The starting design is a nanobody directed against a GyrI-like small molecule binding domain-containing protein.

Target: MILYHVTTDESLDNILKEGLKPLIGQRSEKIEEHPAVYLFPTIDDLTDALYGWLGNEFEDYEGDLHTLKVDIPDNFKVEKTCEYEVCSYKPIPPEYIAYLRKEYF

Starting nanobody: QVQLQESGGGLVQAGGSLRLSCAVSGITVSDYNMYWYRQAPGKQRELVAIIFKSDTIIYADSAKGRFTISRDNTKNTVYLQMDNLKPEDTAVYYCNANRRRRDYWGQGTQVTVSS

Residues are numbered sequentially along each chain, not by an antibody scheme. All structures and binding effects here are computed estimates, not measurements.

The nanobody's CDR2 lies against the target's helical residues Asp9, Leu12, Asp13 and Leu16, while CDR1 reaches Asp9, Asp64, His66 and Lys102. CDR3 meets the acidic loop from Glu59 to Asp64 and the target's C-terminal end. Framework residue Leu47 rests on target Tyr99. Every substitution is made in the nanobody.

## Position 50

Does changing isoleucine 50 to phenylalanine sacrifice binding strength?

Prediction: Yes, a great deal of strength is lost. Ile50, in CDR2, sits against target Tyr99, but the mutant cannot be placed reliably on the target. A rigid ring may be too bulky for this spot.

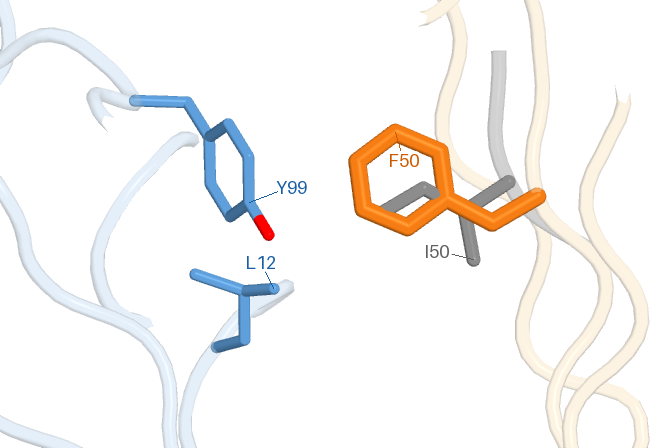
Isoleucine 50 to phenylalanine near target Leu12 and Tyr99, with the old side chain gray, the new one orange and target residues blue. In every panel, a dashed line is a polar contact in that particular model; some don't hold up in repeat predictions, and the text doesn't count them.

## Position 102

Briefly: what does arginine 102 to methionine do to binding?

Prediction: Essentially nothing. Neither side chain holds a steady target contact from this CDR3 position, which probably explains the tolerance. Arginine stays.

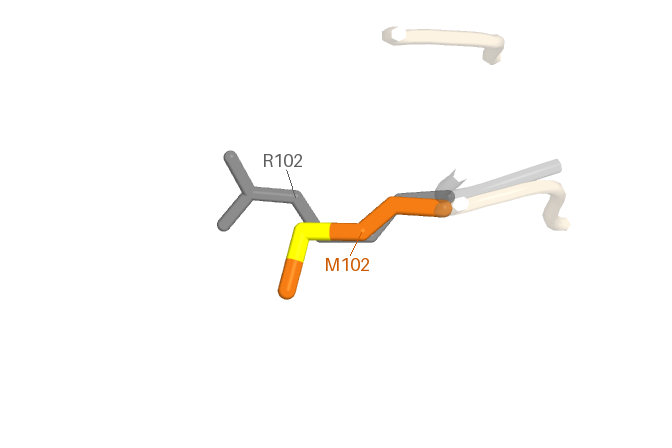
Arginine 102 to methionine, with no target residue close enough to draw.

## Positions 52 and 100

Which binds more tightly, the best design so far or a mutant with phenylalanine 52 to histidine and arginine 100 to lysine?

Prediction: The best design so far, by a wide margin. Its Phe52, in CDR2, leans on target Asp9, and its Arg100, in CDR3, hydrogen-bonds to the Glu59 backbone and, through its own backbone, to Asp64. The mutant has no dependable binding position, and neither substitution can be singled out.

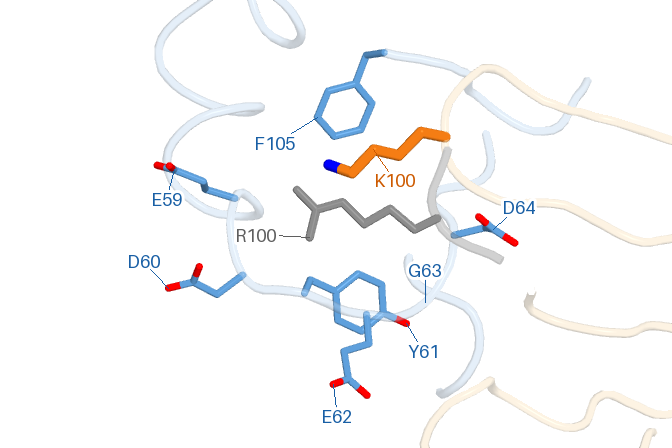
Arginine 100 to lysine beside the target's Glu59–Asp64 loop and Phe105.

## Position 100

Is arginine 100 to tryptophan an upgrade for binding?

Prediction: No, it is a downgrade. Arg100 hydrogen-bonds to the target's acidic loop, whereas the mutant's placement is uncertain. Tryptophan lacks the positive charge and flexible reach that seem to suit this loop.

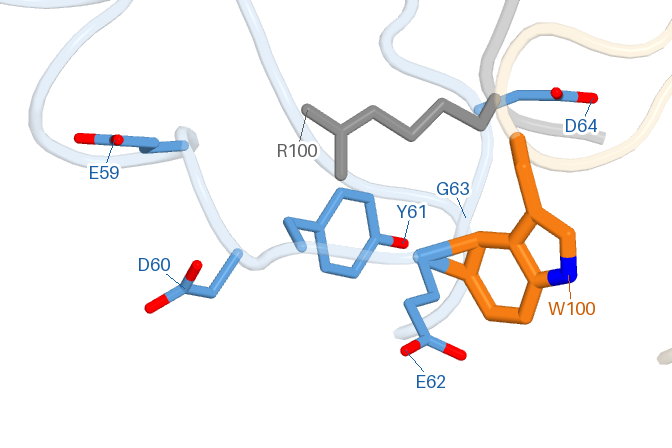
Arginine 100 to tryptophan beside target residues Glu59 to Asp64.

## Positions 50 and 52

What happens to affinity with isoleucine 50 to valine and phenylalanine 52 to lysine?

Prediction: Affinity falls sharply. The original residues touch target Tyr99 and Asp9 respectively, but the mutant finds no convincing fit. Valine shortens one hydrophobic side chain and lysine replaces the other with a charge, so either could be responsible.

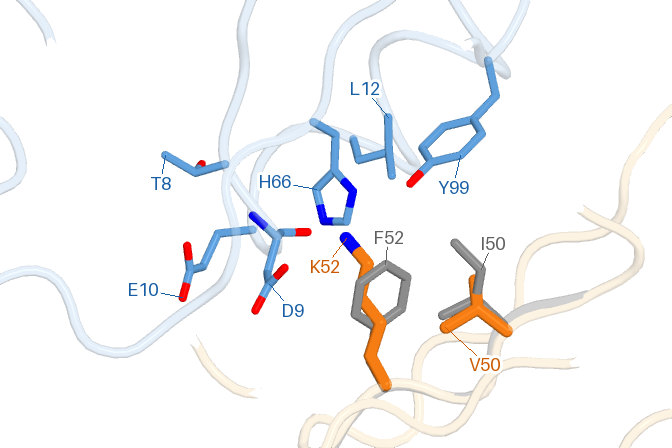
Phenylalanine 52 to lysine and isoleucine 50 to valine, overlaid on the earlier pose near target Asp9, Leu12 and Tyr99.

## Position 52

Does phenylalanine 52 to tryptophan cost binding strength?

Prediction: Yes, heavily. Phe52 rests against target Asp9, but with tryptophan no reliable complex emerges. The larger ring system may crowd the target's helix.

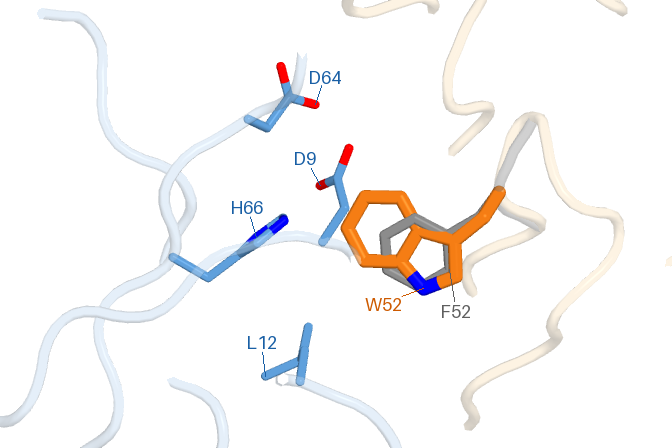
Phenylalanine 52 to tryptophan, overlaid on the earlier pose near target Asp9, Leu12, Asp64 and His66.

## Positions 52 and 56

Briefly: how do phenylalanine 52 to tyrosine and threonine 56 to arginine affect binding?

Prediction: They impair it severely. These CDR2 positions originally touch target Asp9 and Asp13 respectively, and the mutant's position is unresolved. Both substitutions add bulk along the helix, but their effects cannot be separated.

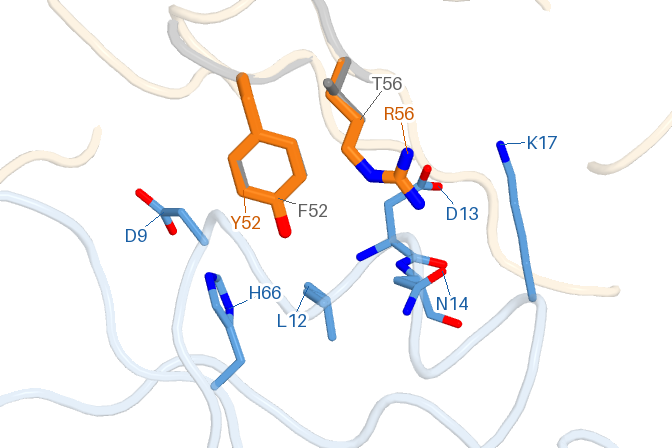
Phenylalanine 52 to tyrosine and threonine 56 to arginine, overlaid on the earlier pose near target Asp9, Leu12 and Asp13.

## Position 33

Compare the asparagine 33 to phenylalanine mutant with the best design so far: which binds more tightly?

Prediction: The best design so far, by a long way. Asn33, in CDR1, hydrogen-bonds to target Asp9 and Asp64, while the mutant has no trustworthy placement. A phenyl ring cannot donate those bonds and probably sits poorly between carboxylates.

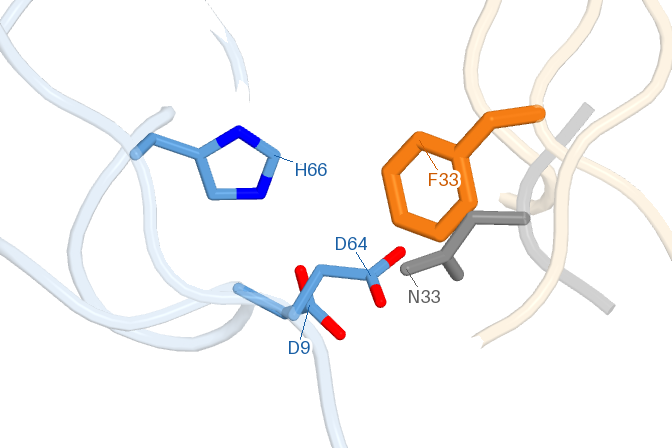
Asparagine 33 to phenylalanine near target Asp9, Asp64 and His66.

## Position 100

Is arginine 100 to glutamate an upgrade for binding?

Prediction: No, it is a step down. Arginine's hydrogen bond to the target's Glu59 backbone gives way to an uncertain complex. Like tryptophan, glutamate removes the positive charge, and the acidic loop may also repel it.

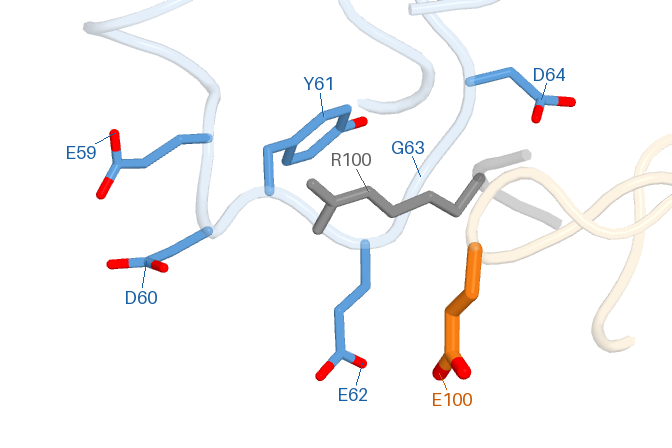
Arginine 100 to glutamate beside target residues Glu59 to Asp64.

## Position 52

What happens to affinity when phenylalanine 52 to leucine is introduced?

Prediction: Affinity rises. Leucine keeps the contact with target Asp9, so a new partner does not explain the gain. A smaller side chain that remains hydrophobic may simply fit more comfortably. This mutant becomes the best design so far, and Leu52 is carried forward.

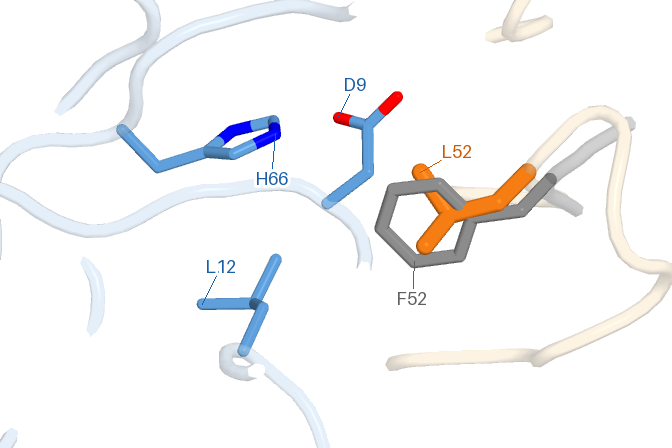
Phenylalanine 52 to leucine near target Asp9, Leu12 and His66.

## Position 35

Does tyrosine 35 to phenylalanine sacrifice binding strength?

Prediction: Yes, the loss is large. Tyr35, in CDR1, hydrogen-bonds to target Asp64 and lies against His66 and Lys102. The mutant lacks only the hydroxyl yet cannot be positioned with confidence, suggesting that the hydrogen bond matters greatly.

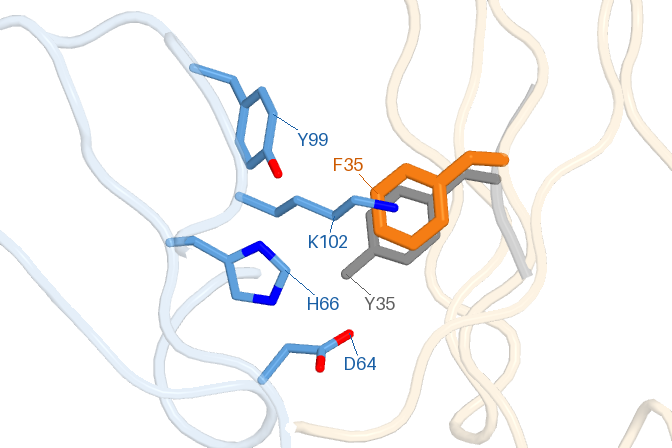
Tyrosine 35 to phenylalanine near target Asp64, His66, Tyr99 and Lys102.

## Position 35

Briefly: what does tyrosine 35 to serine do to binding?

Prediction: It impairs it greatly. The mutant's placement is again in doubt. Serine has a hydroxyl, but probably cannot carry it as far as target Asp64, and it offers no ring to His66 and Lys102.

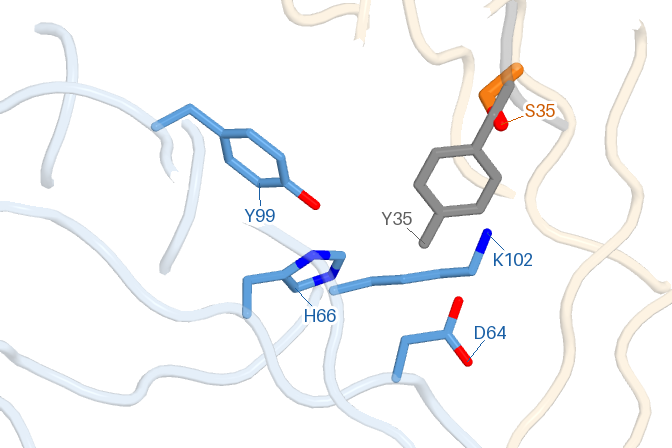
Tyrosine 35 to serine, overlaid on the earlier pose near target Asp64, His66, Tyr99 and Lys102.

## Positions 34 and 53

Which binds more tightly, the best design so far or a mutant with methionine 34 to isoleucine and lysine 53 to arginine?

Prediction: The mutant. Position 34, in CDR1, has no steady target contact with either residue, and position 53, in CDR2, only grazes target Asp9, Glu62 and Gly63 before and after. Nanobody Arg100 even loses its packing against Glu59 and a hydrogen bond to the Tyr61 backbone. The contacts do not explain the gain or assign it to either substitution. Both are carried forward.

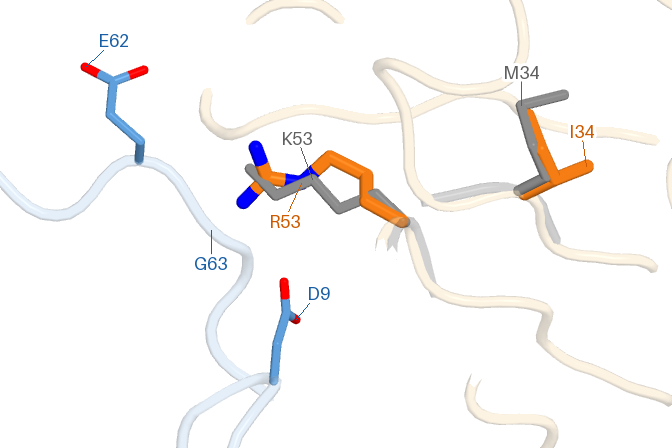
Lysine 53 to arginine and methionine 34 to isoleucine, with target Asp9, Glu62 and Gly63.

## Position 54

Is serine 54 to valine an upgrade for binding?

Prediction: Yes, a large one. Ser54, in CDR2, has no steady contact, whereas valine nestles against target Asp9. Elsewhere, nanobody Arg53 gains a salt bridge with Glu10, Ile58 reaches Tyr99, and Arg99 hydrogen-bonds to the Glu62 backbone. The branched side chain may help seat the whole loop. Val54 is carried forward.

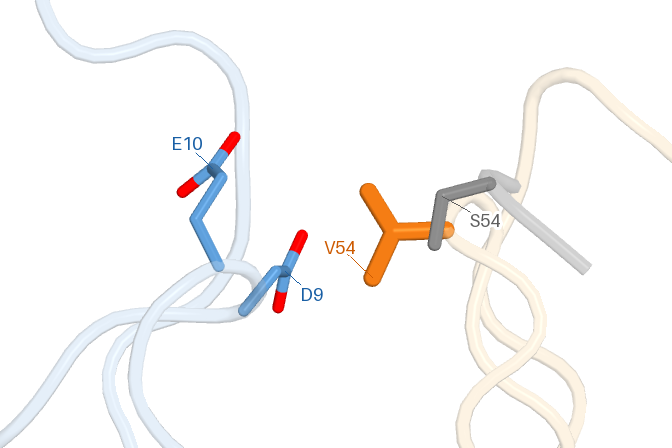
Serine 54 to valine near target Asp9 and Glu10.

## Positions 52 and 96

What happens to affinity with leucine 52 to valine and asparagine 96 to lysine?

Prediction: Affinity drops steeply. Leu52 now touches target Asp9 and Leu12, and Asn96, in CDR3, hydrogen-bonds to target Lys102. The mutant has no reliable fit. Valine may be too short, or the new lysine may repel Lys102; the pair leaves this open.

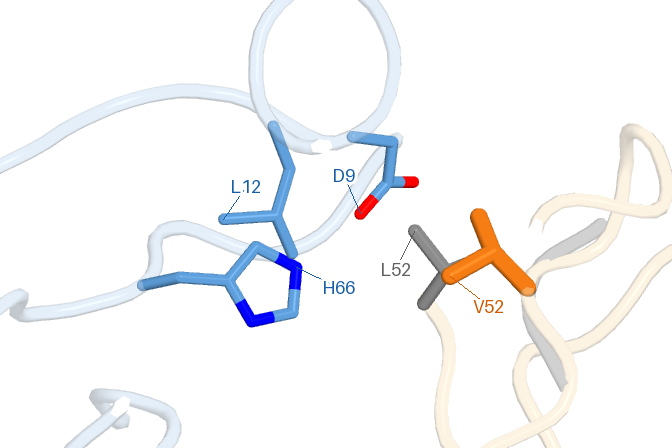
Leucine 52 to valine, overlaid on the earlier pose near target Asp9, Leu12 and His66.

## Position 53

Does arginine 53 to glycine cost binding strength?

Prediction: Yes, a great deal. Arg53 now forms salt bridges with target Asp9 and Glu10, while glycine holds no steady contact. Nanobody Val54 also loses Asp9, and Ile58 loses Tyr99, suggesting that arginine anchors CDR2 or that glycine loosens it.

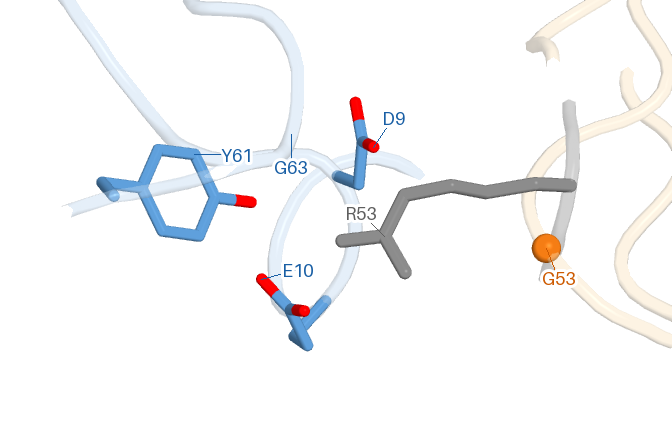
Arginine 53 to glycine near target Asp9, Glu10, Tyr61 and Gly63.

## What this target wants

The best design overall carries methionine 34 to isoleucine, phenylalanine 52 to leucine, lysine 53 to arginine and serine 54 to valine. It is predicted to bind far better than the start, with a confidently modelled interface.

Final nanobody: QVQLQESGGGLVQAGGSLRLSCAVSGITVSDYNIYWYRQAPGKQRELVAIILRVDTIIYADSAKGRFTISRDNTKNTVYLQMDNLKPEDTAVYYCNANRRRRDYWGQGTQVTVSS

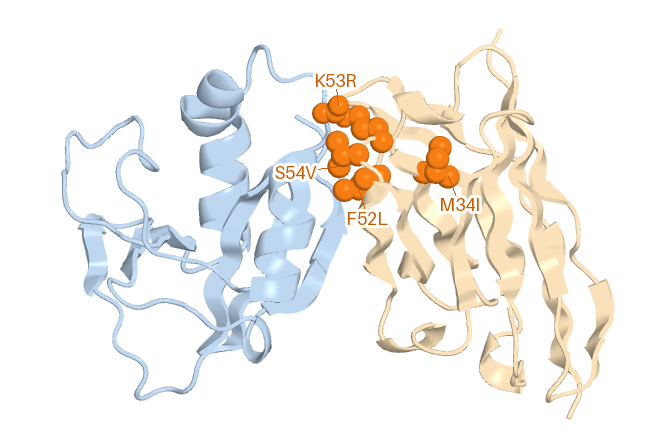
The final complex, with the target pale blue, the nanobody pale orange and the substituted side chains as orange spheres.

The predictions favor compact hydrophobic side chains in CDR2: Leu52 and Val54 against the target's helix around Asp9, and Ile50 and Ile58 against Tyr99. They favor positive charge facing the acidic patches, with Arg53 at Asp9 and Glu10, and Arg100 along the Glu59–Asp64 loop. Nanobody Arg102, replaceable early on, also pairs with Glu62 in the final model.

Target Asp64 appears to want well-placed hydrogen-bond donors, supplied by Asn33, the full-length Tyr35 and Asn98. The nanobody's Tyr37 and Asn96 hydrogen-bond to target Lys102, though neither is tested alone.

The predictions argue against phenylalanine at 33 or 50, tryptophan at 52, removing the hydroxyl or ring at 35, and trading arginine for glycine at 53 or for tryptophan or glutamate at 100.